The target is a bacterial phosphoglycolate phosphatase from Bacillota.

Target sequence: MKYNTYIFDLDGTLLDTLQDLANAVNYAMRQMNYPERTIDEVRRFIGNGIRLLIKRASPQDISSEDYDKTLAIFTAYYLDHIADFTKPYDGIIDVIKTLKQNGCKVAVVSNKADEAAKKVVEDFFGNIFDLVIGKMDRFPSKPAPDSVLYVIESLGADKAKCVYSGDSEVDVQTAHNAGLPCVGVTWGNRDVSELIAAGAEYIAERPQEIIEKTK

Starting minibinder sequence: MTSEELLAEGRRLYARAREIKRNGSDKVPEEEKRALVERTGEIFAEYFDAIGFGDASEASKDVFRSMARVMIR

Here is the predicted structure of the unmutated complex.
């Protein structure tokens, strides 16, 4: 095996959260009598936080007051529907199991708060990962490499045998800042052209390709 | 606060804001309304930051304060 340690981003790579965000956006759009957004539009709007998600989904000339009402409606819905449709991407659990069966280490690095990242991973994946690291005060967030370097050290891994997988330009930059190659996955929240432009060494179009392309 | 504690507090604050509007905002002490606005800003900015969909900056807190003011008017 060319690599023996696989480090993963969480949202957009392992866990599909898009439908729940889109449902909440479109609930708010309907309540305000605004045009609903397609799933592809919402996919392009996410990634810069809820404030910008709502701004992008709303009419361009929305008043401050109407923006605030829209945000309130979105927030109420989302708080009651956090994980109605959130699930691992089809095939991703099998890929992680295969890596472990092959003697690889697998880890998660996320910009979610550490407690939240650990809980979400436990809820959807159980204890299959060797290490799960979210955002901590002692490390700057991605694209800083610090959490990834901490994972490598904690697992006793050889950096030359580590590979990072993620769905965005931030993930490619994180990998490169840590001195790792990146598998850019296309099923997340960015187009393949963005992953290529960011310099991903591998492109995976299906979860199984994470293994197939890194042999 | 954990993300679950932030969520529970956020739900409580949202429910109180809705109640204030429903029952008449002018019937609630101004001090309570101001405290709700401040706490809502803190809690929702921190919540969305904790779950990876936001940040806990002062700008984010101001957005949620503004939301709370609109909710209770």
């Amino acid at each position: 095996m060319k690599y023996n340690t696989y480090i993963f981003d969480l949202d957009g790579t392992l866990l599909d959260t898009l439908q729940d965000l889109a449902n909440a956006v479109n609930y708010a759009m309907r309540q305000m009598n605004y045009p609903e957004r397609t799933i592809d539009e919402v996919r392009r709007f996410i990634g810069n936080g809820i404030r910008l998600l709502i701004k992008r989904a709303s009419p361009q000339d929305i008043s401050s007051e109407d923006y605030d009402k829209t945000l309130a409606i979105f927030t109420a819905y989302y708080l009651d529907h956090i994980a109605d449709f959130t699930k691992p991407y089809d095939g991703i659990i099998d890929v992680i199991k295969t890596l472990k069966q092959n003697g690889c280490k697998v880890a998660v690095v996320s910009n979610k708060a550490d407690e939240a990242a650990k809980k979400v991973v436990e809820d959807f994946f159980g204890n299959i990962f060797d290490l799960v690291i979210g955002k901590m005060d002692r490390f700057p967030s991605k694209p800083a490499p610090d959490s990834v370097l901490y994972v490598i050290e904690s697992l006793g891994a050889d950096k030359a045998k580590c590979v990072y997988s993620g769905d965005s330009e931030v993930d490619v930059q994180t990998a490169h800042n840590a001195g790792l190659p990146c598998v850019g996955v296309t099923w997340g929240n960015r187009d393949v052209s963005e992953l290529i432009a960011a310099g991903a060494e591998y492109i995976a179009e299906r979860p199984q390709e994470i293994i197939e392309k890194t042999k | 606060m954990t993300s679950e504690e932030l969520l529970a507090e956020g739900r409580r604050l949202y429910a109180r804001a809705r109640e204030i509007k429903r029952n008449g905002s002018d019937k609630v002490p101004e001090e309570e309304k101001r405290a709700l606005v401040e706490r809502t800003g803190e809690i929702f900015a921190e919540y969305f930051d904790a779950i990876g969909f936001g940040d806990a900056s002062e700008a984010s807190k101001d957005v949620f304060r503004s939301m709370a003011r609109v909710m209770i008017r």

All structures and binding outcomes here are computed predictions, not measurements.

The first design changes binder alanine 50 to isoleucine, in helix 2, where Ala50 shares a backbone hydrogen bond with target Ala113. Predicted binding deteriorates sharply, and the starting design remains the reference. Ile50 keeps the bond and also rests against target Ala113, so the contacts do not explain the loss. A branched side chain may be awkward where the backbones run so close.

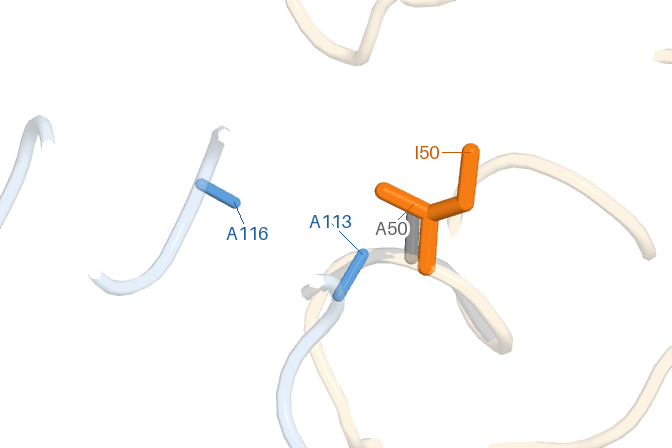
Alanine 50 to isoleucine, with the old side chain in gray, the new one in orange, and target Ala113 and Ala116 in blue. These views use one predicted model apiece and draw its polar contacts as dashes; the text goes by what most predictions agree on, which may be fewer bonds.

Phenylalanine 53 to leucine alters a binder loop residue that lies against target Leu21, Ile50 and Tyr78 and hydrogen-bonds, backbone to backbone, with that isoleucine. The expected result is an improvement in binding, and this design becomes the reference. Leu53 preserves all these contacts, while binder Ser60 now leans on target Arg51. Leucine probably fits the hydrophobic patch more easily than the rigid ring does.

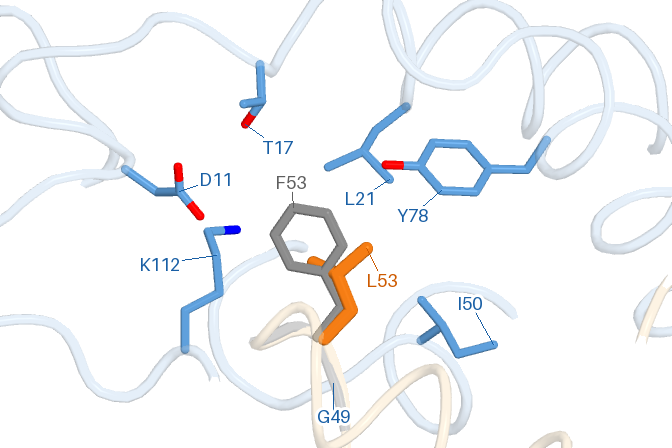
Phenylalanine 53 to leucine, among target residues including Leu21, Ile50 and Tyr78.

In binder helix 3, valine 70 to lysine replaces a side chain touching target Asp68 and Lys69. Against the reference, the variant is predicted to bind more weakly, and valine stays. Lys70 still meets target Asp68 and forms a salt bridge with Glu65, but leaves Lys69. Binder Asp55 and Ser60 also lose their hold on target Arg51. The new charge pair apparently does not repay what is given up.

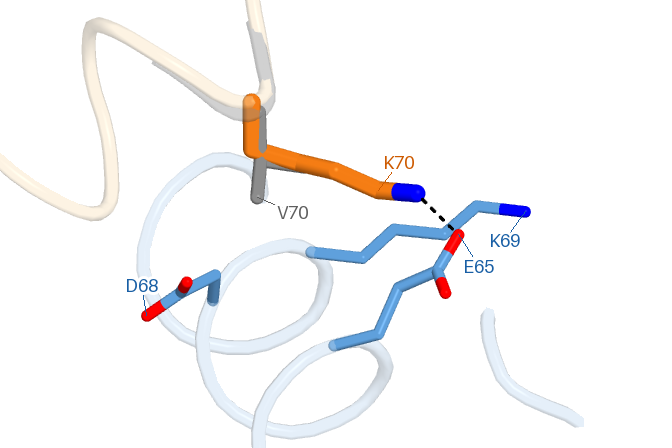
Valine 70 to lysine, beside target Glu65, Asp68 and Lys69.

Valine 63 to leucine enlarges a residue in binder helix 3 that sits against target Arg51. The variant is modelled as binding about as strongly as the reference, which is unchanged. Leu63 additionally reaches target Tyr67 and Leu71, while binder Asp55 and Ser60 let go of target Arg51. These gains and losses may cancel.

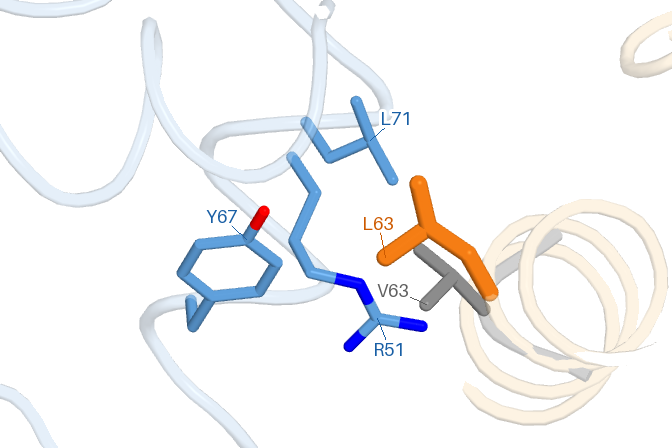
Valine 63 to leucine, with target Arg51, Tyr67 and Leu71.

Methionine 67 to serine shortens a side chain in binder helix 3 that covers target Leu71 and Ala72. With serine in place, the modelled binder plausibly binds about the same, and methionine is retained. Ser67 touches target Asp68 and hydrogen-bonds to the backbone there and at Ala72. Binder Tyr14 shifts from target Ala72 to Thr75, and binder Ser60 stops leaning on target Arg51. The polar bonds may compensate for the lost hydrophobic contact.

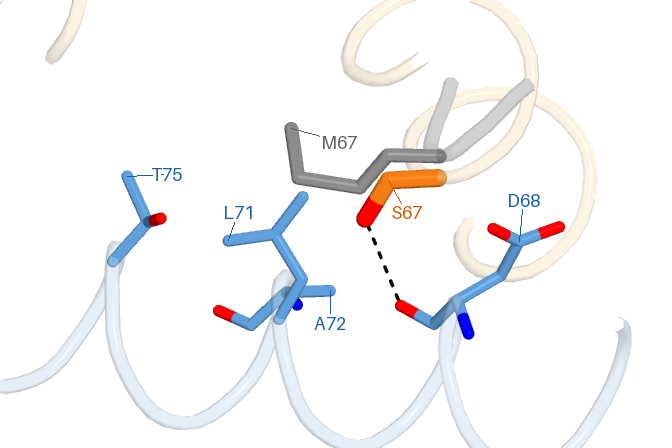
Methionine 67 to serine, facing target Asp68, Leu71, Ala72 and Thr75.

Serine 3 to lysine falls at the start of binder helix 1, where Ser3 hydrogen-bonds to target Glu115 through both backbone and side chain. Computed binding deteriorates greatly, and the reference stands. The variant cannot be placed reliably on the target, so its contacts are unknown. Despite its complementary charge, lysine may be too long to reproduce serine's close bonding.

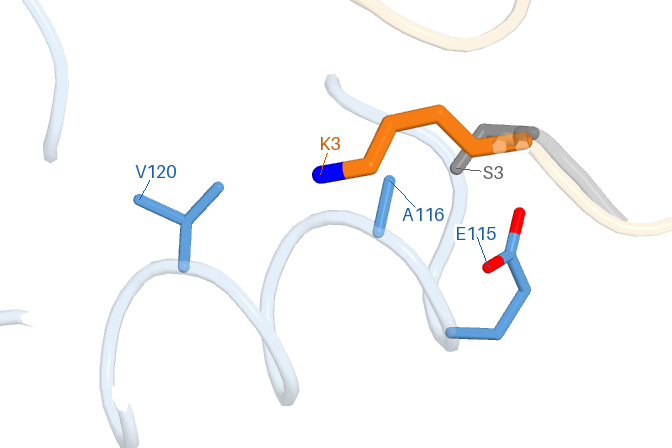
Serine 3 to lysine, overlaid on the reference pose near target Glu115, Ala116 and Val120.

At the binder's C terminus, arginine 73 to histidine replaces the salt-bridge partner of target Glu65. The predicted result is essentially no change in binding, and arginine stays. His73 makes no lasting contact with the target, and target Arg51 loses its salt bridge to binder Asp55 and its packing with binder Ser60. The terminal charge pair seems to contribute little, perhaps because it is exposed to water.

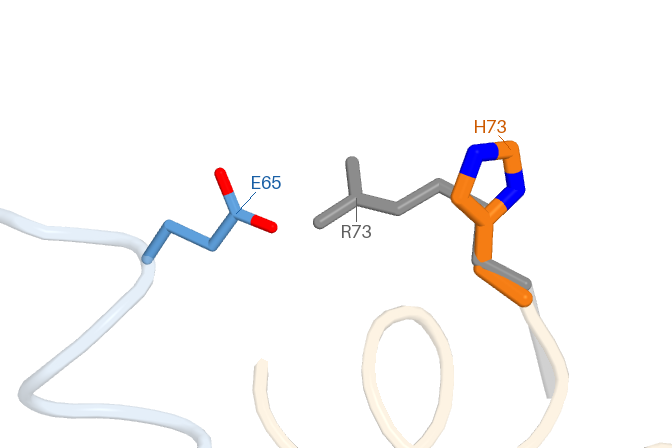
Arginine 73 to histidine, shown with target Glu65.

Serine 60 to tyrosine changes a residue in binder helix 3 that touches and hydrogen-bonds to target Arg51. Compared with the reference, the variant has far weaker predicted binding and is set aside. No dependable bound arrangement emerges. The ring is probably too large for the space beside the target's arginine.

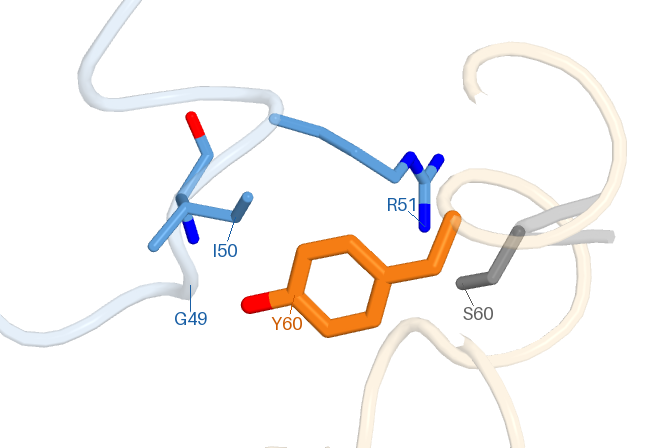
Serine 60 to tyrosine, superimposed on the reference pose by target Gly49, Ile50 and Arg51.

In binder helix 2, phenylalanine 44 to tryptophan enlarges a ring resting on target Thr75 and Leu79. The variant is expected to bind much less strongly than the reference and is not kept. Its position on the target is uncertain, but a likely reason is that the larger ring cannot fit against this target helix.

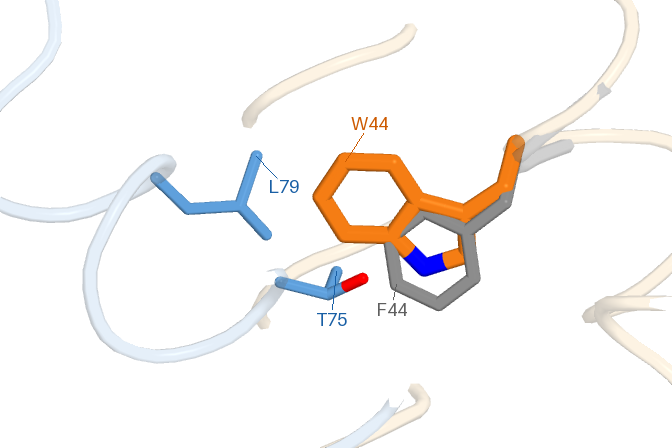
Phenylalanine 44 to tryptophan, overlaid on the reference pose with target Thr75 and Leu79.

Serine 60 to glutamine puts a longer polar side chain where the binder hydrogen-bonds to target Arg51. With glutamine in place, the modelled binder plausibly binds far worse, so serine stays. Gln60 only grazes target Ile50 and Arg51, and binder Asp55 loses its salt bridge to that arginine. The ability to hydrogen-bond seems insufficient without serine's small size.

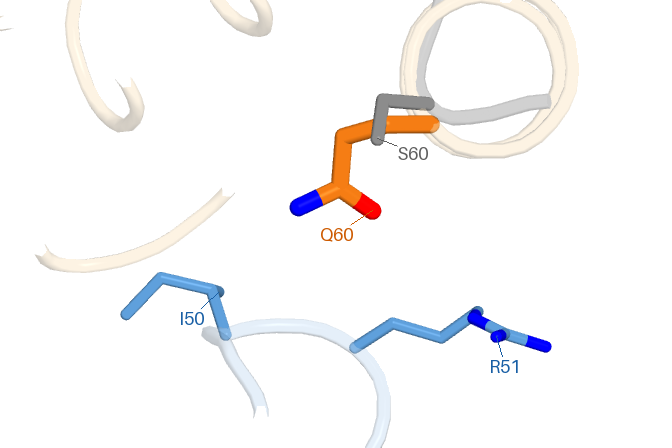
Serine 60 to glutamine, next to target Ile50 and Arg51.

Serine 60 to glutamate introduces a negative charge at the same binder contact with target Arg51. Predicted binding falls steeply, leaving the reference as it is. The complex has no reliable geometry, although glutamate could in principle pair with arginine. Aromatic, neutral polar and acidic replacements all fare badly here, which points to size as the constraint.

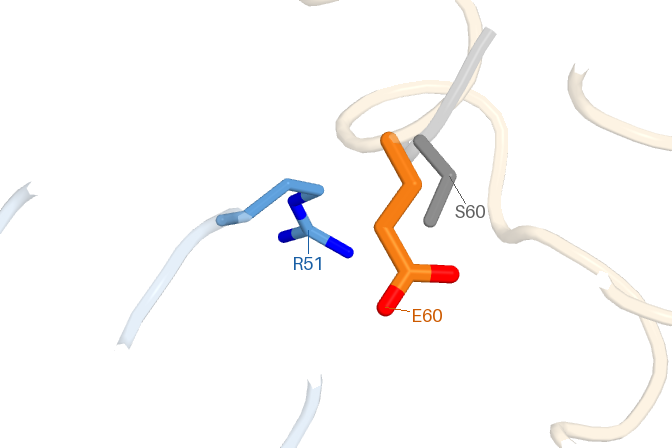
Serine 60 to glutamate, placed on the reference pose beside target Arg51.

In binder helix 1, tyrosine 14 to leucine replaces a ring that lies over target Ala72 and Ala76 and hydrogen-bonds to the Ala72 backbone. The computed result is better binding, and this design, which also carries Leu53, becomes the reference. Leu14 gives up the hydrogen bond and nestles against target Thr75 and Ala76. A compact nonpolar side chain may match these small residues better.

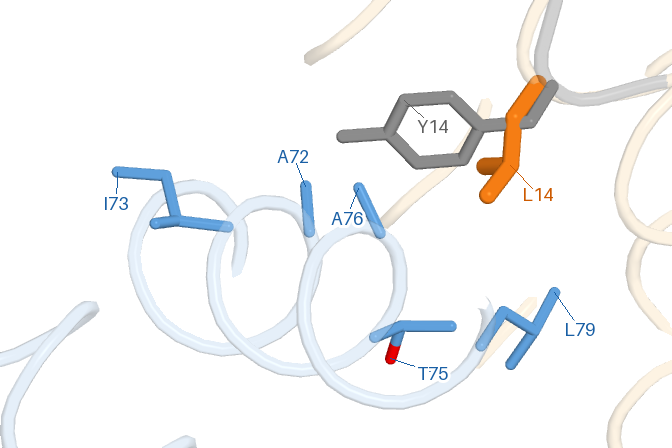
Tyrosine 14 to leucine, opposite target residues including Ala72, Thr75 and Ala76.

Alanine 59 to glutamine lengthens a residue in binder helix 3 that only brushes target Arg51. Variant and reference are predicted to bind about equally, and alanine is retained. Gln59 makes similarly marginal contact, suggesting that this position lies at the edge of the interface.

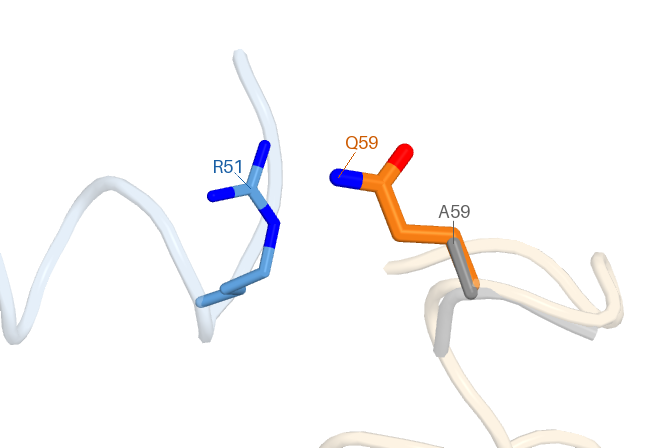
Alanine 59 to glutamine, near target Arg51.

Phenylalanine 44 to leucine puts a smaller side chain where binder helix 2 meets target Thr75 and Leu79. The variant is modelled as binding more strongly than the reference and takes its place. Leu44 touches only target Thr75, while binder Phe48 picks up target Leu79. Binder Ser60 loses its hydrogen bond to target Arg51. Less bulk may let the helix seat better, consistent with the tryptophan result.

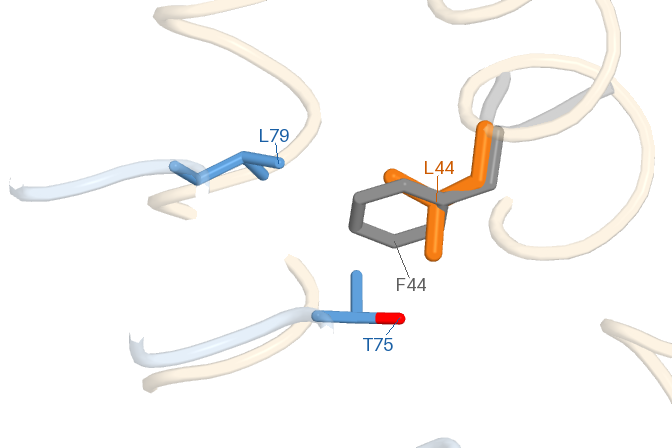
Phenylalanine 44 to leucine, with target Thr75 and Leu79.

Leucine 44 to alanine further trims the binder side chain now resting on target Thr75. With alanine in place, the modelled binder plausibly binds much worse, and leucine stays. No trustworthy placement on the target is found. A methyl group probably leaves a gap, so the position appears to need intermediate bulk.

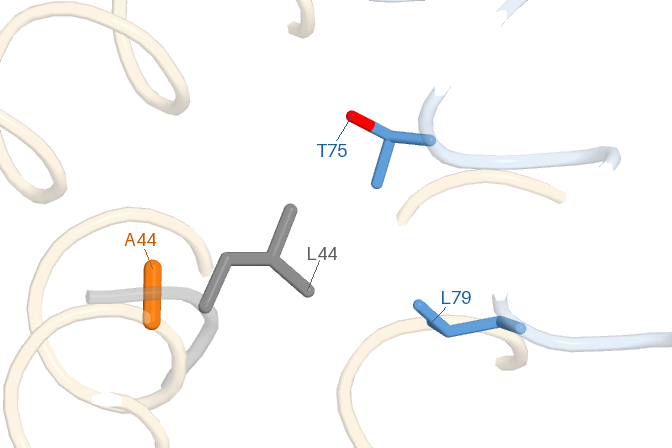
Leucine 44 to alanine, superimposed on the reference pose by target Thr75 and Leu79.

Methionine 67 to glutamine brings a polar group of similar length to the binder's contact with target Leu71 and Ala72. Predicted binding deteriorates, and the substitution is not carried forward. Gln67 keeps both contacts and adds a hydrogen bond to target Thr75. Binder Ser60 regains its bond to target Arg51, while binder Glu4 no longer packs against target Lys119. The contacts offer no clear explanation, though burying an amide may carry a cost that the shorter serine avoids by bonding to the target backbone.

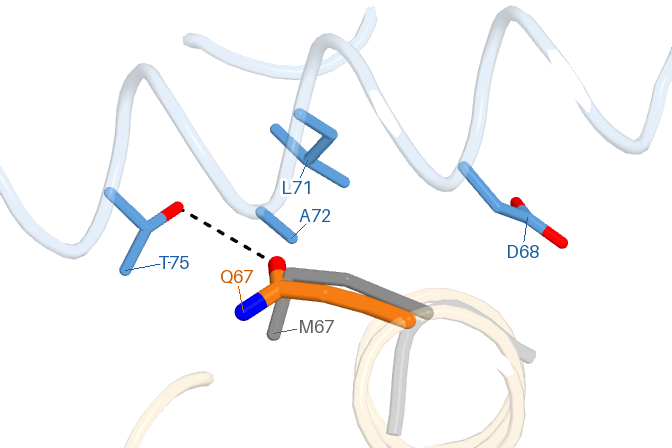
Methionine 67 to glutamine, facing target Asp68, Leu71, Ala72 and Thr75.

The best design overall combines tyrosine 14 to leucine, phenylalanine 44 to leucine and phenylalanine 53 to leucine. It is predicted to bind far better than the start, with a confidently modelled interface.

Its sequence: MTSEELLAEGRRLLARAREIKRNGSDKVPEEEKRALVERTGEILAEYFDAIGLGDASEASKDVFRSMARVMIR

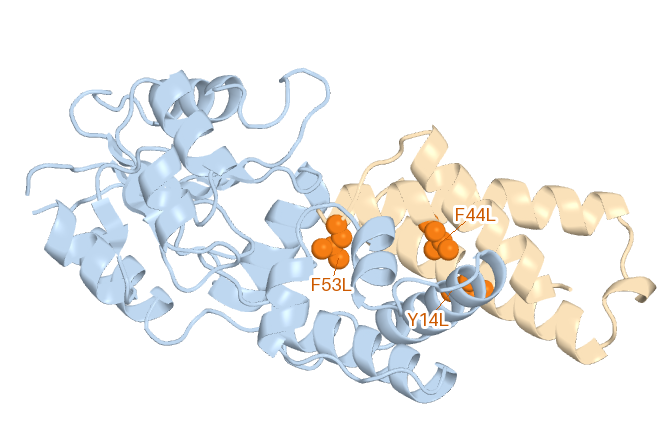
The whole final complex, with the target in pale blue, the binder in pale orange and the side chains that differ from the start as orange spheres.

Against this target, the predictions favor a closely fitted hydrophobic face. Leucine is preferred at binder positions 14 and 44, around target Thr75, and at position 53, against target Leu21, Ile50 and Tyr78. Binder Leu7, Tyr47, Phe48, Phe64 and Met71 extend this face, though none is varied here. Methionine suits binder position 67, with serine tolerated, and valine is preferred to lysine at position 70.

Polar contacts surround the face. Binder Glu4, Arg11 and Asp49, also untested, pair with target Lys119, Asp80 and Lys135 respectively, while the backbones of binder Ala50 and Ile51 bond to target Ala113 and Lys112. The predictions favor keeping binder Ser3, Ala50 and Ser60 small, and avoiding glutamine at position 67, very large or very small residues at position 44, and long charged side chains added merely because an opposite charge lies nearby.